# Side-chain swaps in a minibinder against a DUF2383 protein

A lone tryptophan on the binder's second helix lay against the helical surface of the target, a DUF2383 domain-containing protein from Bacillota. Around it, the 65-residue, three-helix minibinder met a mix of nonpolar and charged patches. All structures and binding effects described here were computed, and would need experiments to confirm them.

Target sequence: MNSNIEFLDYIYQNAEMGKSTISELINIVKDEPYRKNLESQLKEYNEIFNITNNKIKDTQESSKGIGTLTKITSYIMINIKTLTNKTPSHISEMLIQGSTMGIIDITKRLKQYKDATQDIKDIANRLLKFEQQNVEEMKKFL

Starting binder: SEEEVLRRFEEIKPDLREFKRELRERYGPSASDEAVKSAIRNALRWPGIFSGFTDEQIDRLVEKV

This is the structural model for those sequences.
């Protein structure tokens, strides 16, 4: 029913999972130029997370979080800690795959939720542009 | 290996199914199947879960949730 809550939740999930994923990757990567790129990504995911989280609080009467998201992000962190191939090339390959899927999904969500308020659509477009940037940046490390 | 990735999928599948149920409860009966599927796909696209699978393989896993 409510395009705003559905779209905000989608953005929130992206930002939370991106924040958790990139934060853990920074801990396992040794190449300093690559780590600095990941730190830049983490900063943007964190900013989108904070903006989106604040908007969810402002637009919903009850903070009914998605409790299982924590379980899913914990599983991601465990699997990142146990990666056998931690090279920038391999990690970038995985991040490009994920970002490309995200670009497709965000584009479809923008079309599906065109009735959402403009401020929510602005956050989604920011995330879309960021994921497009990430694909191009990660290609440099393949 | 593909076998290892499929084993990891079976390990997380109950949590993904709970996530799907939680979203449907949150959005009510009007929740579109595409919104829920998109959220599941979004959970699977991050490094550490399904590295090495193609987009098509990921979509097939989403259908199994």
């Amino acid at each position: 029913m409510n395009s705003n809550i559905e779209f905000l939740d989608y953005i929130y999930q992206n930002a939370e999972m991106g924040k958790s994923t990139i934060s853990e990757l920074i801990n396992i990567v040794k190449d300093e130029p690559y780590r600095k790129n990941l730190e830049s990504q983490l900063k943007e995911y964190n900013e989108i997370f904070n903006i989106t989280n604040n908007k969810i609080k402002d637009t919903q009467e009850s903070s009914k979080g998605i409790g299982t998201l924590t379980k899913i992000t914990s599983y991601i962190m465990i699997n990142i800690k146990t990666l056998t191939n931690k090279t920038p090339s391999h990690i970038s390959e995985m991040l490009i795959q994920g970002s490309t899927m995200g670009i497709i999904d965000i584009t479809k969500r923008l079309k599906q939720y065109k009735d959402a308020t403009q401020d929510i659509k602005d956050i989604a477009n920011r995330l879309l542009k960021f994921e497009q940037q990430n694909v191009e940046e990660m290609k440099k490390f393949l | 290996s593909e076998e290892e990735v499929l084993r990891r999928f079976e390990e997380i599948k109950p949590d993904l199914r709970e996530f799907k149920r939680e979203l449907r409860e949150r959005y009510g009966p009007s929740a579109s199947d595409e919104a829920v599927k998109s959220a599941i796909r979004n959970a699977l696209r991050w490094p550490g879960i399904f590295s090495g699978f193609t987009d098509e393989q990921i979509d097939r896993l989403v259908e199994k949730v």

Each mutant was made from the parent, the best design at that point, and compared with it. Swapped residues always belong to the binder.

## Helix 1 and the target surface from I5 to I72

Y27R replaced a tyrosine that rested against target E6 and D9 and hydrogen-bonded to D9. The mutant was predicted to be a worse binder than the parent. Arginine formed salt bridges with target D9 and E61, but the binder shifted and lost contacts with target T68. Charge pairing apparently could not replace the fit of the ring.

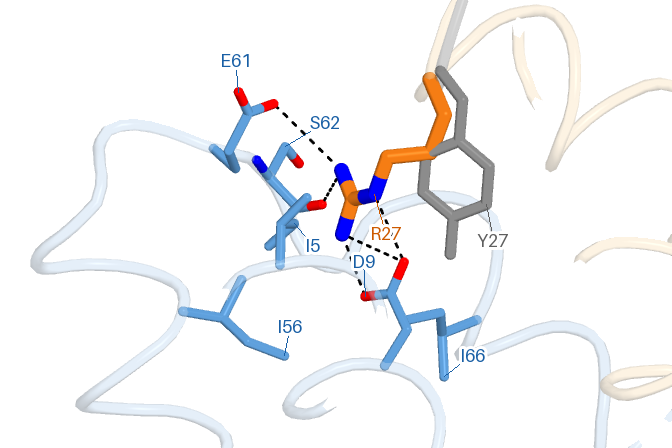
Y27R near target I5, D9, E61 and S62, with the old binder laid onto the new pose, the old side chain gray, the new one orange and target residues blue. Throughout, dashed lines are the polar contacts of just the one model drawn; the discussion ignores those that don't recur across predictions.

F19Y added a hydroxyl to a ring that touched target Q13, I66 and I72. Set against the parent, it was computed to bind better and was carried forward. Tyrosine kept those partners and added target T68 and L69, suggesting that a ring with a polar tip suited this partly polar patch.

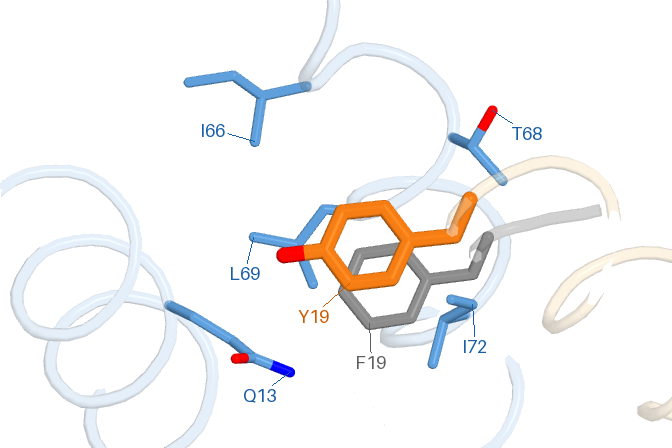
F19Y among target Q13, I66, T68, L69 and I72.

## Helix 2 facing target M101 and E6

R45E reversed the charge of a side chain lying on target M101. The swap was predicted to leave binding about the same and was not kept. The pose shifted, and glutamate still touched M101 while approaching the like-charged target D105. A new salt bridge between binder E25 and target K64 may have offset that repulsion.

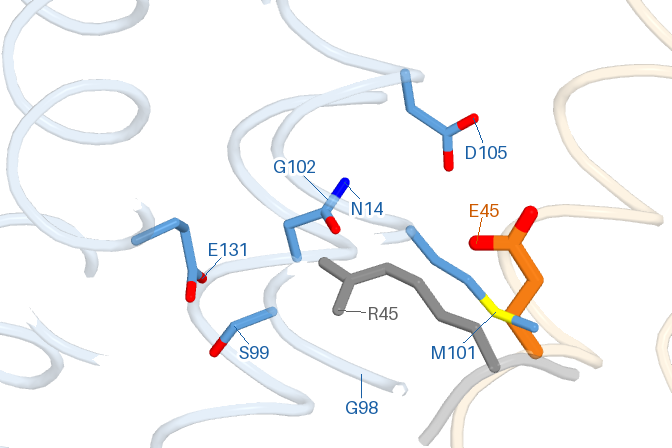
R45E beside target N14, M101, D105 and E131.

A35I enlarged an alanine that sat against target E6. With it in place, modelled binding was far worse than the parent's. Isoleucine only grazed target E6, Q112 and Y113, while binder Y19 lost target T68 and L69. The branched, nonpolar group probably fitted this polar site poorly.

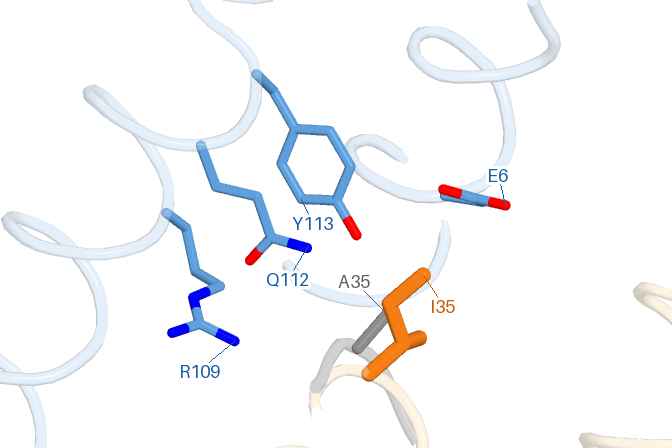
A35I near target E6, R109, Q112 and Y113.

A35S gave the same alanine, next to target E6, a hydroxyl. This mutant was predicted to be a worse binder than the parent. Serine hydrogen-bonded to E6 and, through its backbone, to target R109. The contacts did not explain the loss, although such bonds must repay the cost of displacing water.

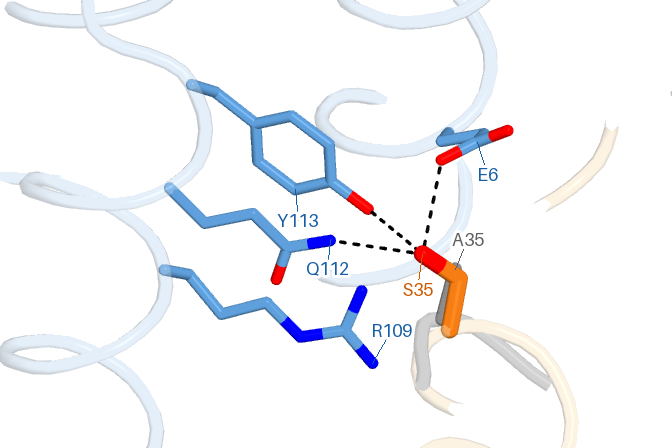
A35S near target E6, R109, Q112 and Y113.

## Helix 1 facing target D9

I12F, L23H and R26N came together. I12 had touched target Y75, L23 had brushed target D9, and R26 had lain along target I5 and D9, forming a salt bridge with the latter. Relative to the parent, computed binding was far worse. The mutant could not be placed reliably on the target; loss of the salt bridge was one possible cause, but no swap was isolated.

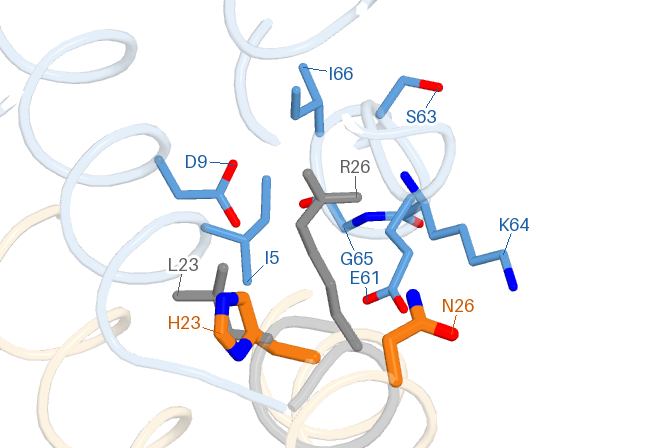
R26N and L23H with target I5, D9, K64 and I66.

R26H alone replaced the arginine paired with target D9. It was predicted to weaken binding greatly. Histidine contacted target S62 and bonded to its backbone, giving up I5 and D9. Like asparagine, it probably lacked the reach and steady positive charge suited to that aspartate.

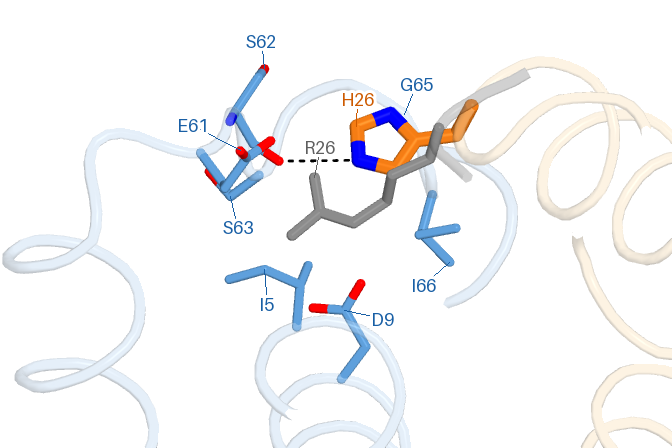
R26H with target I5, D9, S62 and I66.

Y27E put an acid in place of the tyrosine that, in this parent, touched target I5, E6 and D9. The target was expected to be engaged far worse than by the parent, and no dependable pose emerged. Repulsion from E6 and D9 plausibly compounded the loss of the ring, which would explain why glutamate cost more than arginine.

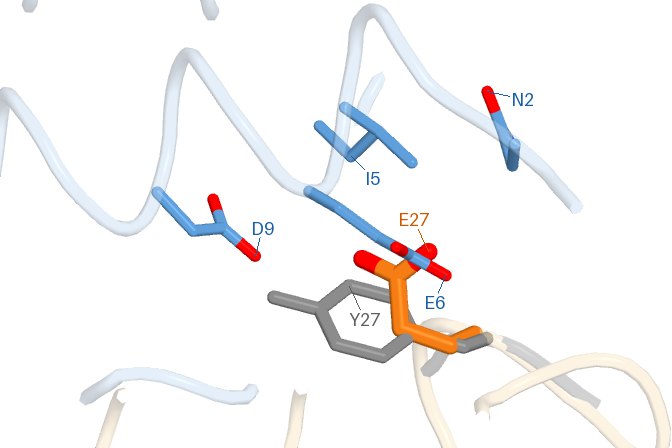
Y27E laid onto the earlier design's pose, near target I5, E6 and D9.

## The contact faces of the helices

E11P, A35R and R41Q were combined. The backbone of E11, in helix 1, had bonded to target Y75; in helix 2, A35 had touched target E6 and R41 had no stable partner. The mutant was predicted to be a far worse binder than the parent. R35 paired with E6, but neither P11 nor Q41 held a contact, and the binder shifted. Proline may have distorted helix 1, though any of the swaps could have contributed.

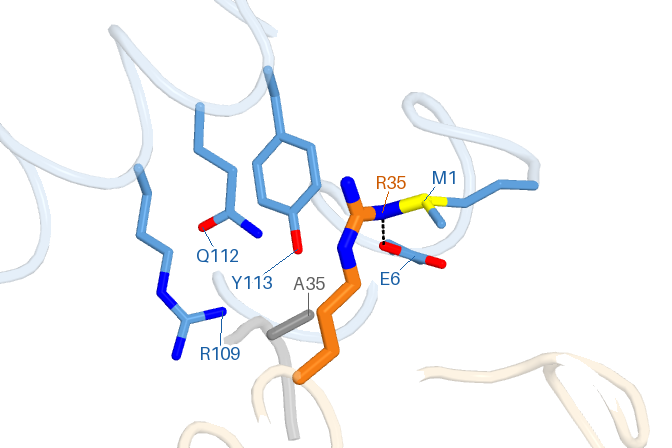
A35R with target M1, E6, R109 and Q112.

E11D, E18K and Y19K altered helix 1, where E11 had bonded to target Y75, E18 had touched target T68, and Y19 had covered the patch around target I66 and I72. Compared with the parent, the mutant was computed to bind far worse. Its position on the target was uncertain. Losing the ring and adding positive charges near target K71 were both plausible causes.

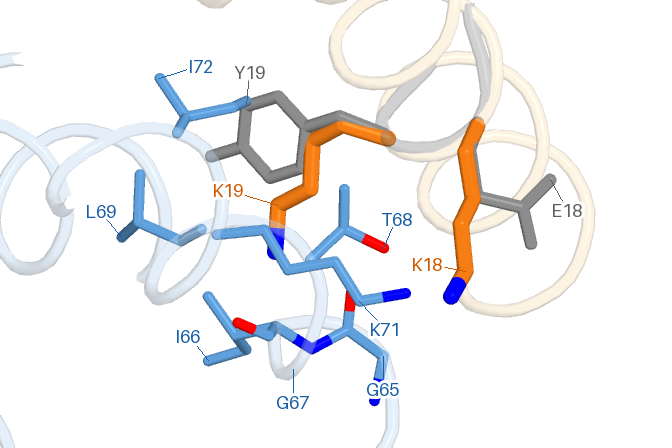
Y19K and E18K laid onto the earlier design's pose, near target I66, T68, K71 and I72.

R41N shortened the helix 2 arginine that had no lasting target contact. The swap was predicted to weaken binding greatly. Asparagine also found no partner, and only the backbone bond from binder E11 to target Y75 disappeared. The contacts did not account for so large an effect.

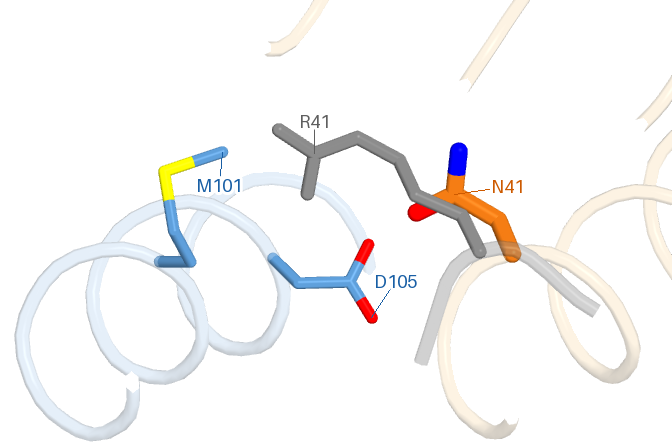
R41N near target M101 and D105.

A35D, R45K and I58T changed the alanine against target E6, the arginine on target M101 and a helix 3 isoleucine that skimmed M101. With these in place, the target was engaged about as well as by the parent in the model, and the parent was retained. K45 stayed on M101, while T58 had no regular partner. D35 approached the like-charged E6 but hydrogen-bonded to target Q112, perhaps in compensation. Position 35 could thus accept more than alanine, at least in this combination.

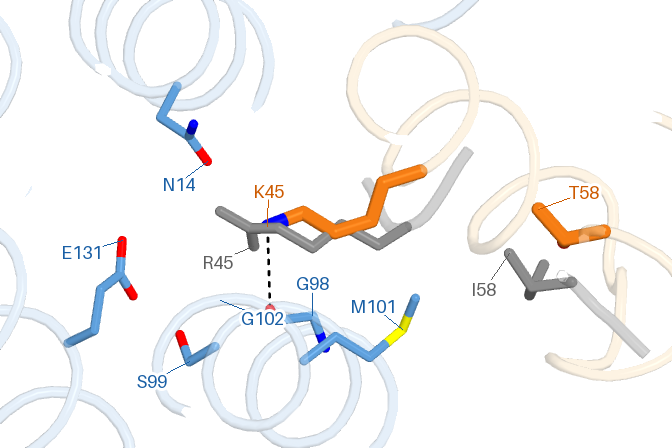
R45K and I58T with target N14, G98, M101 and E131.

## The target surfaces around I72 and Y10

P47M replaced a helix 2 proline that rested on target M94. The mutant was predicted to be a better binder than the parent and took its place. Methionine lay against target I72 and Y75, and its backbone bonded to target N79. A long, flexible, nonpolar side chain probably reached this hydrophobic surface more easily, and removing proline may also have relaxed the backbone.

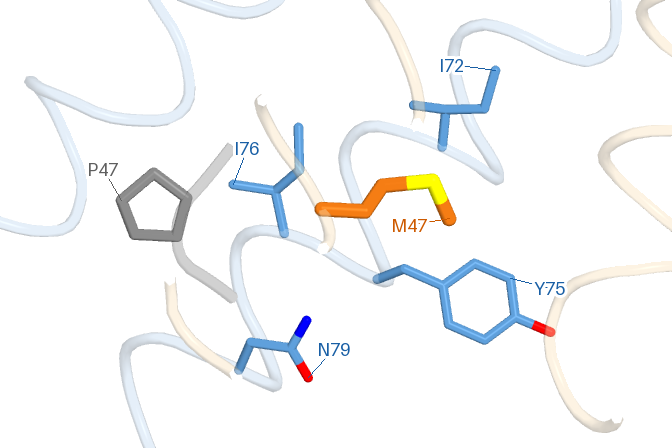
P47M with target I72, Y75, I76 and N79, the old binder laid onto the new pose.

D15L, A39L and N42L introduced leucines together. In helix 1, D15 had formed a salt bridge with target K71 and a hydrogen bond with target Y75; in helix 2, A39 had grazed target Q13 and N42 had bonded to target N14. Against the parent, computed binding was better, and all three swaps were carried forward. L15 settled against target T68, K71 and I72, L39 against target Y10, and L42 against target Y10, Q13 and N14. Burying nonpolar surface likely outweighed the lost polar bonds, although no single leucine could be credited.

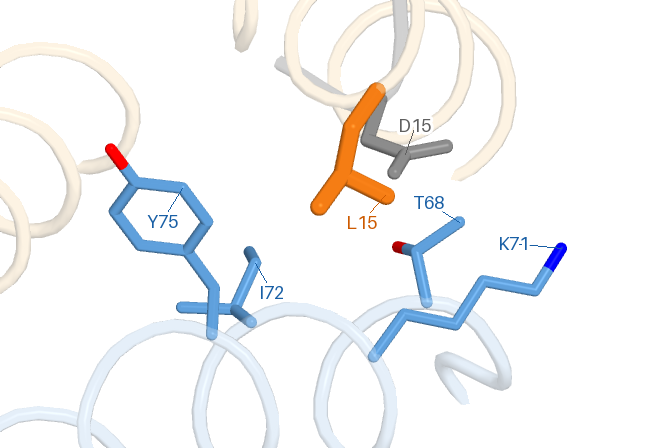
D15L among target T68, K71, I72 and Y75.

## The flanks near target D105 and T68

R41N was made again in the new parent, where arginine formed a salt bridge with target D105 but lay close to the positive target R109. It was predicted to leave binding essentially unchanged and was not adopted. Asparagine scarcely reached D105, so lost attraction and relieved repulsion may have cancelled. That balance did not explain the earlier large loss, and the swap's effect evidently depended on the surrounding design.

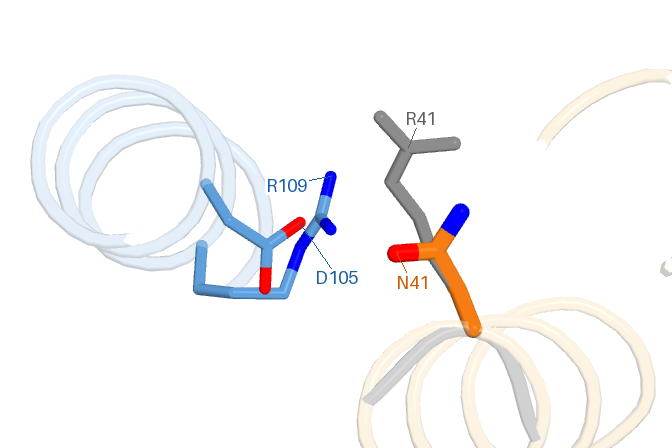
R41N near target D105 and R109.

E11M, E18Y and E22D replaced glutamates along helix 1. E11 had brushed target Y75, E18 had touched target T68 and paired with target K71, and E22 had hydrogen-bonded to target G67 and T68. With these swaps, the target was expected to be held about as well as by the parent, which stayed in place. M11 and Y18 made little contact, whereas D22 preserved the hydrogen bonds. The shorter acid apparently served the same role, and the K71 salt bridge seemed dispensable here.

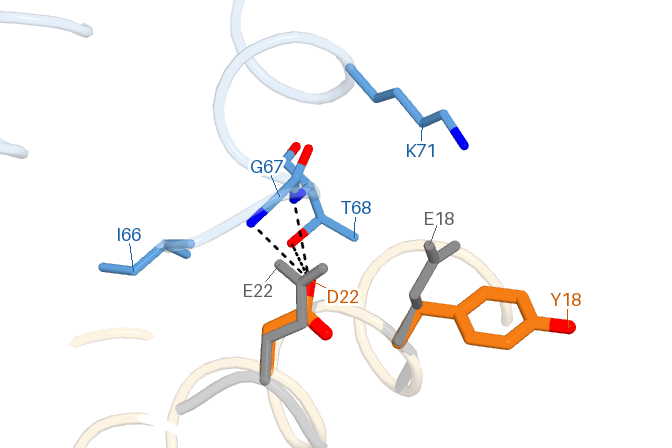
E22D and E18Y with target I66, G67, T68 and K71.

D55W replaced a helix 3 aspartate that leaned on target M101. The mutant was predicted to be about as good a binder as the parent and was not kept. Tryptophan spread over target M101, I104 and D105, but the contacts did not show why the wider coverage brought no gain.

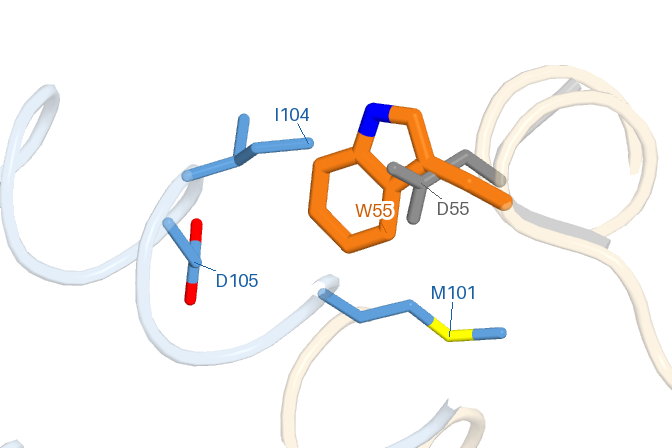
D55W beside target M101, I104 and D105.

## The whole interface

The best design carried D15L, F19Y, A39L, N42L and P47M. It was predicted to bind far better than the starting binder, and its interface was modelled with confidence.

Final binder: SEEEVLRRFEEIKPLLREYKRELRERYGPSASDEAVKSLIRLALRWMGIFSGFTDEQIDRLVEKV

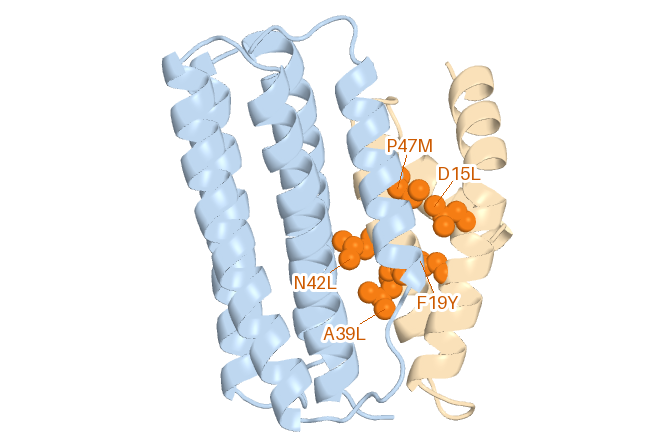
The final complex, with the target pale blue, the binder pale orange and side chains that differ from the start as orange spheres.

The predictions favored nonpolar coverage of target I72 and its neighbors, supplied by binder Y19, M47 and L15, and of target Y10, supplied by L39 and L42. The leucines were supported only as a group. Binder W46 lay on target M17, G18, T21 and Y45, with binder I49 and F50 on nearby hydrophobic surface, but these positions were never varied.

Near target D9, the predictions favored a long positive side chain at binder position 26 and a hydrogen-bonding aromatic ring at 27. Either acid at 22 could bond to the backbone of target G67 and T68, and alanine was the safest choice at 35. Positions 45 and 55 tolerated the changes tried, whereas 41 did so only in the later parent. The models argued against replacing R26 with a shorter neutral residue, putting a charge at 27, or using isoleucine or serine at 35. Proline at 11 and lysine at 19 were also suspect, although each was tested only alongside other swaps.